Tuning an antibody Fv against mouse prosaposin

The target is a saposin B-type domain of mouse prosaposin: NGGFCEVCKKLVLYLEHNLEKNSTKEEILAALEKGCSFLPDPYQKQCDDFVAEYEPLLLEILVEVMDPGFVCSKIGVCPSAY

The starting Fv, numbered sequentially along each chain: VH: EVQLVQSGAEVKKPGESLKISCKGSGYTFTDYFIGWVRQMPGKGLEWMGDIDPESSYAYYSEKFKVQVTISADKSISTAYLQWSSLKASDTAMYYCARGSPYNGSVLAYWGQGTLVTVSS VL: DIVMTQTPLSLSVTPGQPASISCRSSQSLLLPVRPNQLHWYLQKPGQSPQLLIYEVSNRAEGVPDRFSGSGSGTDFTLKISRVEAEDVGVYYCMQDYLLRSTFGQGTKVEIK

This is the structural model for those sequences.
Amino acid sequence: NGGFCEVCKKLVLYLEHNLEKNSTKEEILAALEKGCSFLPDPYQKQCDDFVAEYEPLLLEILVEVMDPGFVCSKIGVCPSAY
Amino acid sequence: EVQLVQSGAEVKKPGESLKISCKGSGYTFTDYFIGWVRQMPGKGLEWMGDIDPESSYAYYSEKFKVQVTISADKSISTAYLQWSSLKASDTAMYYCARGSPYNGSVLAYWGQGTLVTVSS
Amino acid sequence: DIVMTQTPLSLSVTPGQPASISCRSSQSLLLPVRPNQLHWYLQKPGQSPQLLIYEVSNRAEGVPDRFSGSGSGTDFTLKISRVEAEDVGVYYCMQDYLLRSTFGQGTKVEIK
Repeated sequence: NGGFCEVCKKLVLYLEHNLEKNSTKEEILAALEKGCSFLPDPYQKQCDDFVAEYEPLLLEILVEVMDPGFVCSKIGVCPSAY
Repeated sequence: EVQLVQSGAEVKKPGESLKISCKGSGYTFTDYFIGWVRQMPGKGLEWMGDIDPESSYAYYSEKFKVQVTISADKSISTAYLQWSSLKASDTAMYYCARGSPYNGSVLAYWGQGTLVTVSS
Repeated sequence: DIVMTQTPLSLSVTPGQPASISCRSSQSLLLPVRPNQLHWYLQKPGQSPQLLIYEVSNRAEGVPDRFSGSGSGTDFTLKISRVEAEDVGVYYCMQDYLLRSTFGQGTKVEIK
């Protein structure tokens, strides 16, 4: 149930392909809340749960970076070992 | 054995360009970020930025993003830090360090440092 | 930018005595599941920095167990239970919360 890594990467990849580089915070938030509906079942519920928990962190980082690996490891849902 | 070997000390004049290097060995170079850290004489450490050598995408501290360019050549396992026009205030020790995969978090291995002296 | 403030900036310790270094961030470093990205580095005289503690409390390989880290959110502490001569140098905390890492200003530890 801590398996948000794949849904995070899918959602961030969606955002990367569908948002312009200069998107406002408001545009990113709207796309973030809408983006889960574009994932296959059964991922949509997991994505909604992920966004509900991580939205403030996602907004803070997505205004500058939309690389799935970077974003998802920085917020801690994907592994990053030293 | 993981090693980061930096290019040698430099003595330069204001306005000159410079590119210093950091060669990684003993690991798969493209699996780990390389970060750059400045230490001015008698001062503390400052994070300048880092780079994902696989993508060549660089991340910068706000302070340094217009002052330096961070790059990498993965075919020779080397990261670079470069200035187009040096200032006397660029006099410092510059370290490279290997960060965590994907995000560069933990700087576990450090180069020996490159001393850059810029004097008129 | 997140400002990291270390106290004290200088510390003179009798060998065998404990030492404690505080590091405070200007904003919370809490993450929902990931450990706080707060690391400690030691720079011994004339040497490159070396990783000492990562993610608040994990000792790097080869670091003696007299070094310990603790804290959460905005307040973090590095403790040396019994200071030895080889522990002299400058200690830095560093945050790597999200986008831009920053170091504290450093704490110089000397033997008196």

All structures and binding effects here are computed predictions, not experimental measurements.

Variant 1. How does binding shift, if at all, with VH Y102D? Result: predicted binding shifts slightly upward, making this the current lead. The tyrosine only grazes target G69, F70, S73 and P79, and the aspartate has no stable contact. The gain may be indirect: the Fv repositions, bringing VH F33 onto target G69 and S73, while VH N103 loses its hydrogen bond to that serine.

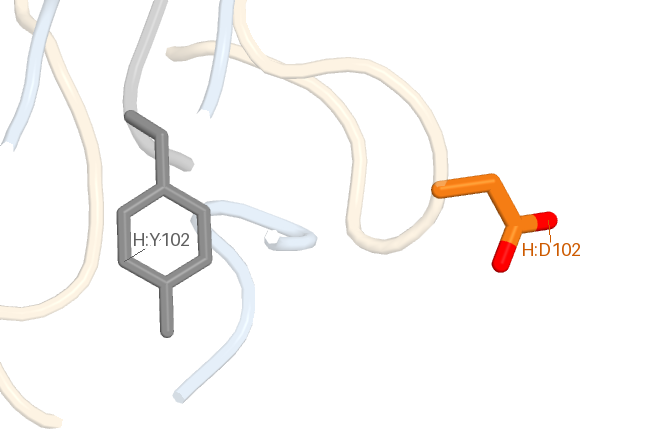
VH Y102D, with the old binder overlaid on the new pose; old side chains are gray, new ones orange and target residues blue, though none is close enough to appear here. These views use one predicted model apiece and draw its polar contacts as dashes; the discussion ignores those that don't recur across predictions.

Variant 2. Relative to the current lead, would VL R34L + N36I raise or lower binding? Result: neither, by prediction, so the lead stays. VL R34 hydrogen-bonds to the backbone of target K74 and lies against L57, I75 and G76. In a shifted pose, leucine rests on target E53, Y54 and L57, perhaps an even trade of polar for nonpolar contact. VL position 36 has no lasting contact either way.

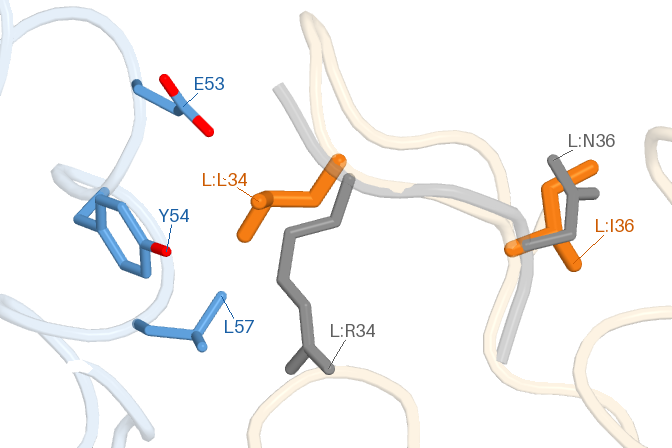
VL R34L + N36I near target E53, Y54 and L57, with the old binder overlaid on the new pose.

Variant 3. Should I worry that VH D52T + S55H might wreck binding? Result: no, predicted binding is about the same, and the lead stands. Threonine keeps the contact with target F70 and removes a negative charge near target D67. Histidine gives up the serine's hydrogen bond to D67 and, as the pose moves, bonds to the target backbone at S80 and Y82. These effects may cancel.

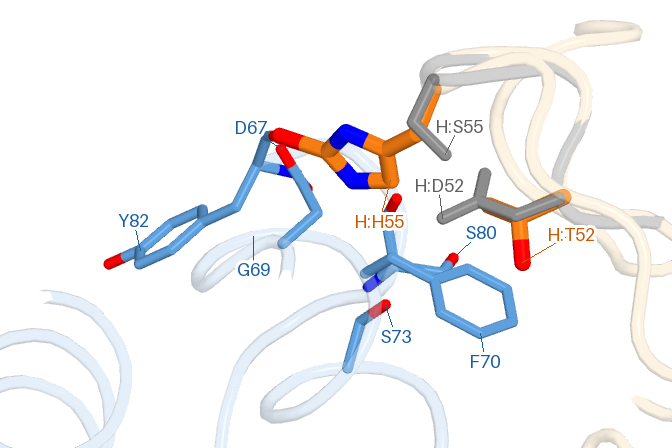
VH D52T + S55H near target D67, F70, S80 and Y82, with the old binder overlaid on the new pose.

Variant 4. Would VL R34T + R100N strengthen the grip on the target? Result: no, the predicted grip is far weaker, and the pair is dropped. In the lead, VL R34 bonds to the target K74 backbone and VL R100 forms a salt bridge with target E64. The variant has no reliable pose. Losing the bridge is a plausible cause, but the two substitutions cannot be separated here.

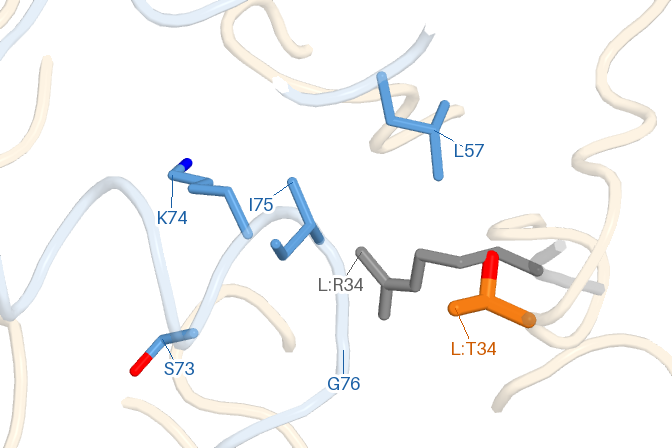
VL R34T with target L57, K74, I75 and G76.

Variant 5. Which way, if any, does binding move with VH D52Y + VL R34L? Result: predicted binding moves sharply upward, and both substitutions enter the lead. VH D52 sits near target D67, another negative charge. Tyrosine removes that likely repulsion, spreads its ring over target G69, F70 and S73, and hydrogen-bonds to S73. VL L34 gives up the arginine's backbone bond but still touches target L57. The contacts suggest a larger role for tyrosine, though this pair does not isolate it.

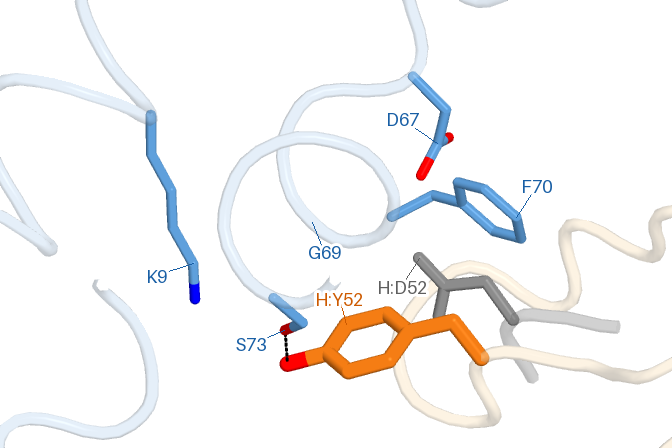
VH D52Y with target D67, G69, F70 and S73.

Variant 6. Would VH P101E be expected to raise or lower binding? Result: lower it, most likely, so the lead keeps proline. The proline has no steady hold on the target, and glutamate merely brushes target C78 and P79. These contacts do not explain the loss.

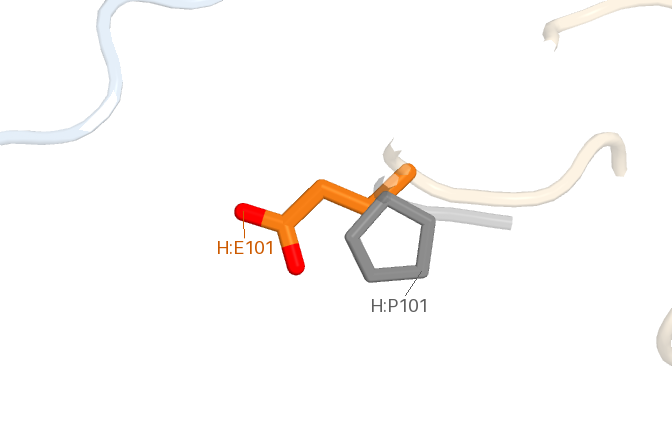
VH P101E, with no target residue near enough to draw.

Variant 7. Is VH Y52N + VL L34R a threat to binding? Result: no, it seems to leave predicted binding alone, and the lead is unchanged. Asparagine loses the tyrosine's contacts with target G69 and S73, but keeps F70 and hydrogen-bonds to D67, as a neutral amide can. The pose shifts, and the restored VL arginine bonds to the backbone of target G76. Together, these polar contacts may make up for the missing ring.

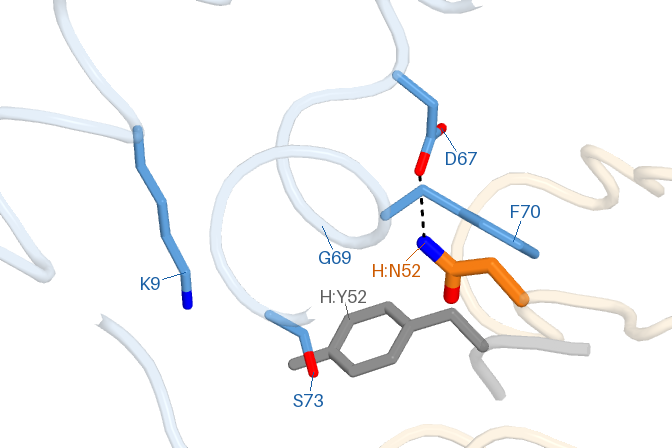
VH Y52N with target D67, G69, F70 and S73.

Variant 8. Does VL V33P tighten the binder's hold? Result: no, modelled binding stays roughly where it is, so the lead keeps valine. Both side chains are small and nonpolar, and both nestle against target Y54 and L57. Proline also reaches target E53, but VH S105 loses a hydrogen bond to target K74, possibly offsetting that gain.

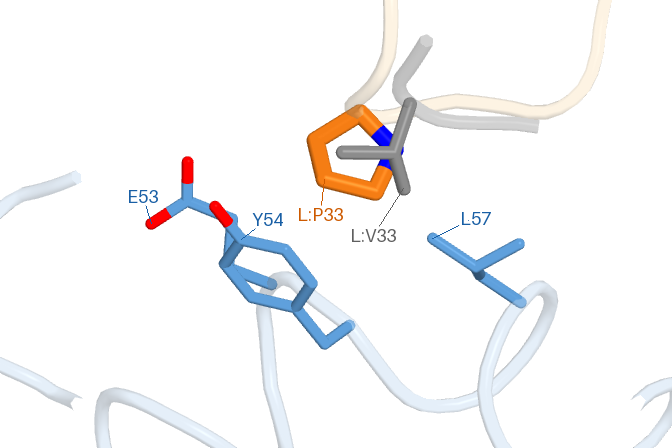
VL V33P with target E53, Y54 and L57.

Variant 9. How does binding respond, if at all, to VH D31E? Result: it shifts downward in the prediction, and the substitution is dropped. Aspartate rests against target P79, whereas the longer glutamate only skims P79 and S73. VH Y52 also loses its packing and hydrogen bond with target S73. With the charge unchanged, the extra length may be what disturbs the fit.

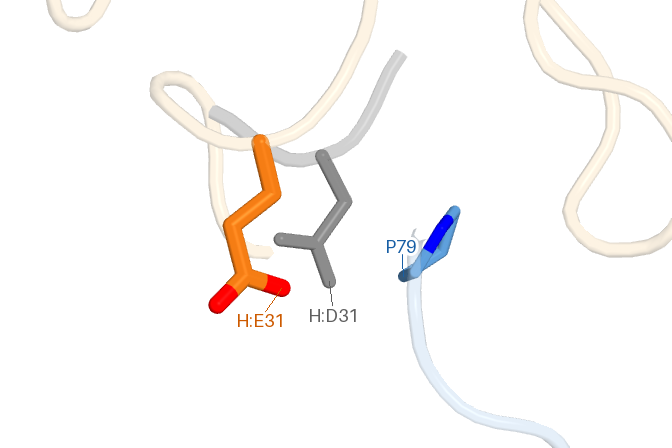
VH D31E with target P79.

Variant 10. Against the current lead, should VH D50W + VL R100H raise or lower binding? Result: lower it greatly, most likely, so neither is kept. In the lead, VH D50 forms a salt bridge with target K74, as VL R100 does with target E64. Bulky tryptophan and mostly neutral histidine are poor stand-ins for those charges. No dependable pose emerges, and either substitution or both could be responsible.

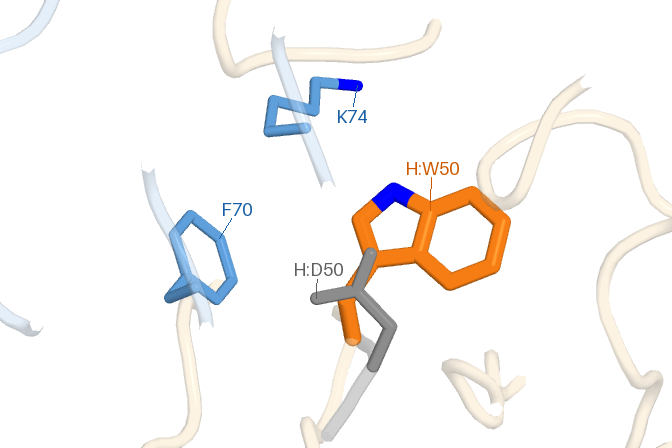
VH D50W with target F70 and K74.

Variant 11. Should I be concerned about VL V33G? Result: yes, binding is predicted to worsen severely, and the lead stays. Valine covers target Y54 and L57, while glycine has no side chain and makes a loop more flexible. Lost packing or a looser loop could explain the drop, but the new pose is too uncertain to tell.

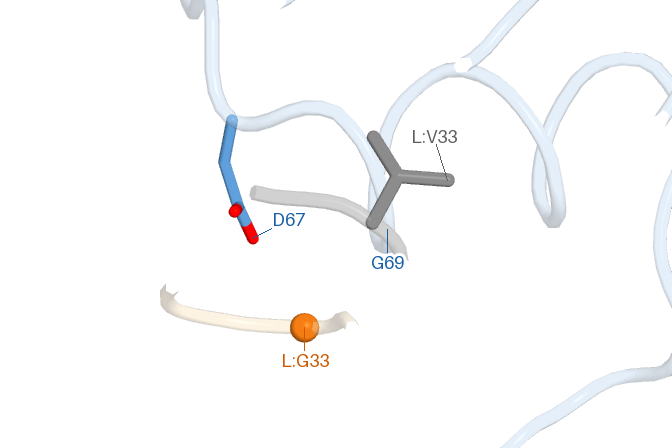
VL V33G with target D67 and G69, with the old binder overlaid on the new pose.

Variant 12. Would VH Y52N alone strengthen the grip? Result: no, the computed grip weakens greatly, and tyrosine stays. The ring that covers target G69, F70 and S73 is gone, and no trustworthy pose remains. The same asparagine is tolerated in variant 7, which also has VL R34, so it appears to need support that VL L34 cannot give.

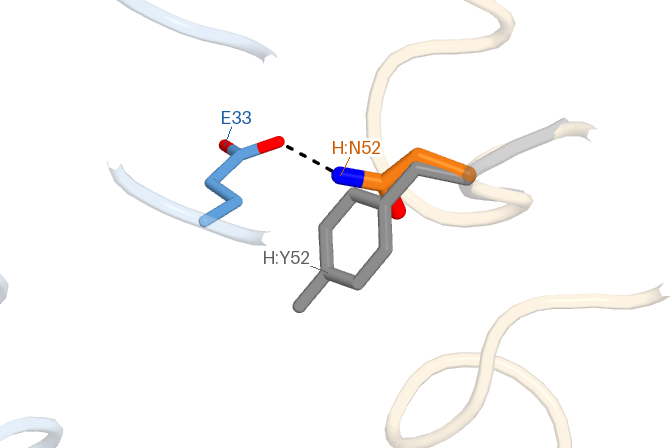
VH Y52N with target E33, with the old binder overlaid on the new pose.

Variant 13. What happens to binding with VH G104A + VL Y97R? Result: predicted binding hardly shifts, and the lead holds. Neither original residue steadily engages the target. The arginine forms a salt bridge with target E60, and the alanine lightly touches target S73 and K74. Meanwhile VH D31 leaves target P79, which may offset the new bridge.

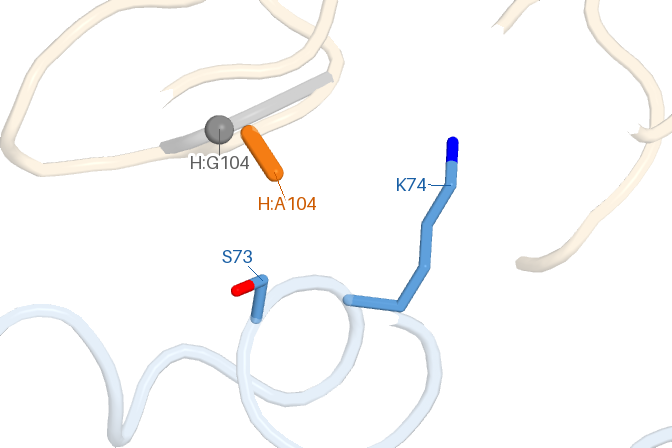
VH G104A with target S73 and K74.

Variant 14. Would VL A60F + Y97R be expected to raise or lower binding? Result: raise it slightly, most likely, and both join the lead. VL R97 again pairs with target E60, and VL L99 gains contact with target I61, this time with no loss at target P79. VL position 60 makes no stable contact as either residue. The charge pair is the more obvious explanation, though an indirect effect of phenylalanine cannot be excluded.

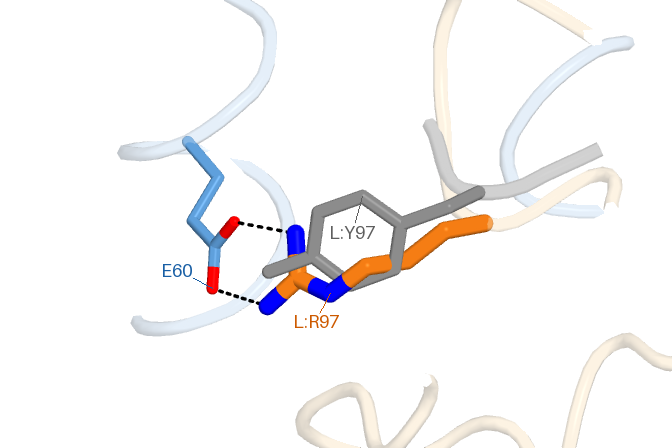
VL Y97R with target E60.

Variant 15. Might VH G104A on its own spoil binding? Result: no, the prediction is essentially unchanged, and the lead keeps glycine. Glycine grazes target S73, and alanine adds only faint contact with target C78 and P79. There seems to be room for a methyl group but little for it to hold.

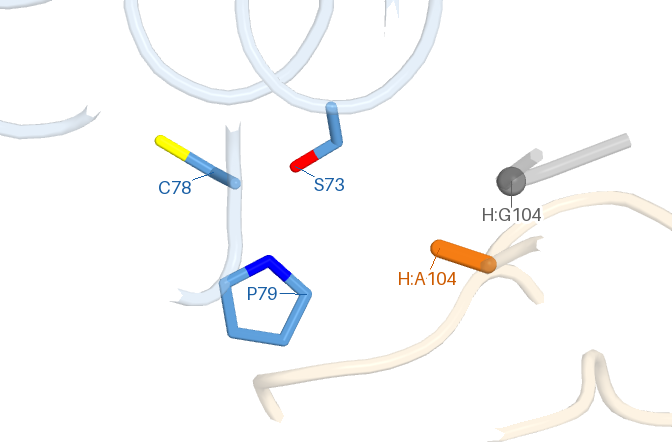
VH G104A with target S73, C78 and P79.

Variant 16. Does VH Y52D give a firmer grip? Result: no, predicted binding is far weaker, and the reversion is dropped. It removes the packing on target G69, F70 and S73 and the hydrogen bond to S73, and returns a negative charge beside target D67. This isolates the value of tyrosine over aspartate in the current lead, probably a mix of better packing and less repulsion.

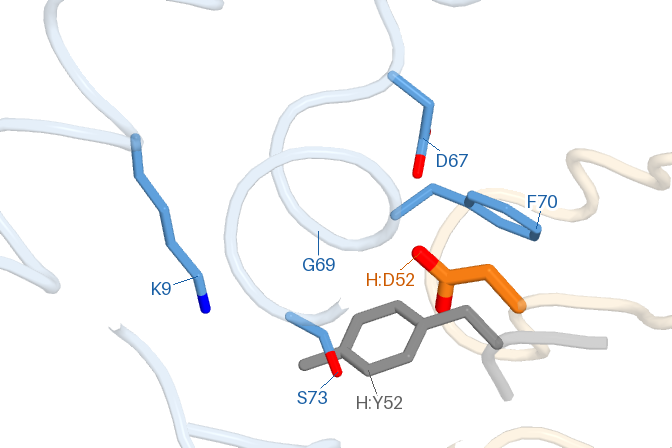
VH Y52D with target D67, G69, F70 and S73.

Variant 17. How does binding shift, if at all, with VH P101E + VL V33P? Result: predicted binding edges upward, and both enter the lead. VL P33 keeps valine's contacts with target Y54 and L57 and adds E53. VH E101 has no steady contact, where proline brushes target C78 and P79. On an earlier lead, VH P101E alone is unfavorable and VL V33P alone is neutral, so the small gain seems to depend on context in a way the contacts do not explain.

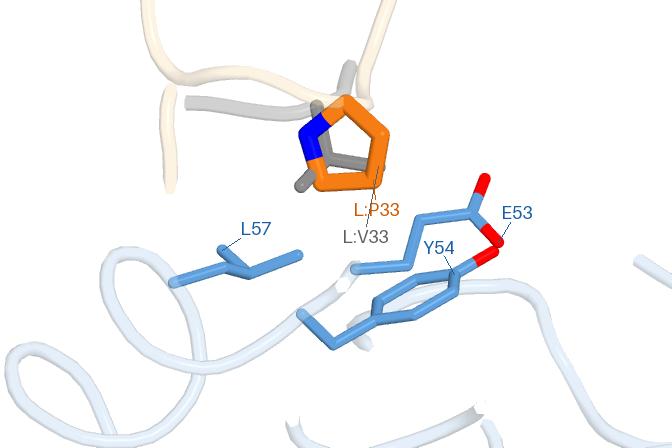
VL V33P with target E53, Y54 and L57.

Variant 17 is the best design overall and is predicted to bind far better than the start. It carries VH D52Y + P101E + Y102D and VL V33P + R34L + A60F + Y97R.

Its sequence: VH: EVQLVQSGAEVKKPGESLKISCKGSGYTFTDYFIGWVRQMPGKGLEWMGDIYPESSYAYYSEKFKVQVTISADKSISTAYLQWSSLKASDTAMYYCARGSEDNGSVLAYWGQGTLVTVSS VL: DIVMTQTPLSLSVTPGQPASISCRSSQSLLLPPLPNQLHWYLQKPGQSPQLLIYEVSNRFEGVPDRFSGSGSGTDFTLKISRVEAEDVGVYYCMQDRLLRSTFGQGTKVEIK

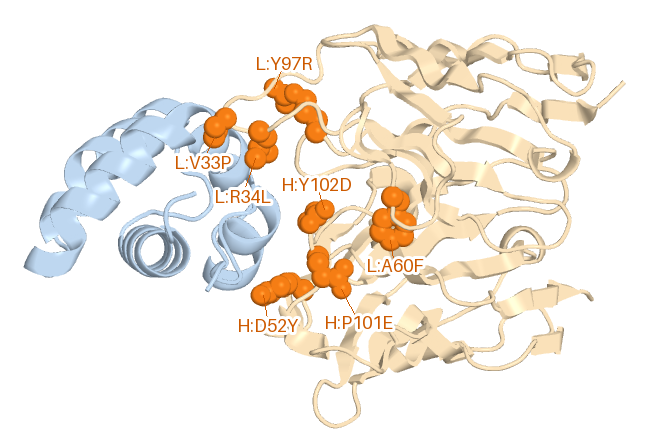
The final complex, with the target pale blue, the binder pale orange and side chains that differ from the start as orange spheres.

So what does this target want? Around target F70, the predictions favor aromatic side chains: VH F33, Y52, Y57 and Y59 all lie against it, and VH Y52 also hydrogen-bonds to target S73. Next to target D67 they favor a neutral hydrogen-bond donor such as VH S55. The target's helical face wants nonpolar cover, with VL L31, P33 and L34 on target L57, and VL L98 and L99 on target I61. Either valine or proline serves at VL 33. Complementary charges complete the modelled interface: VH D50 with target K74, VL R97 with target E60, and VL R100 with target E64.

The predictions argue against aspartate at VH 52, asparagine there unless VL 34 is arginine, glycine at VL 33 and glutamate at VH 31. They also favor leaving VH D50 and VL R100 in place, though that evidence comes only from paired substitutions.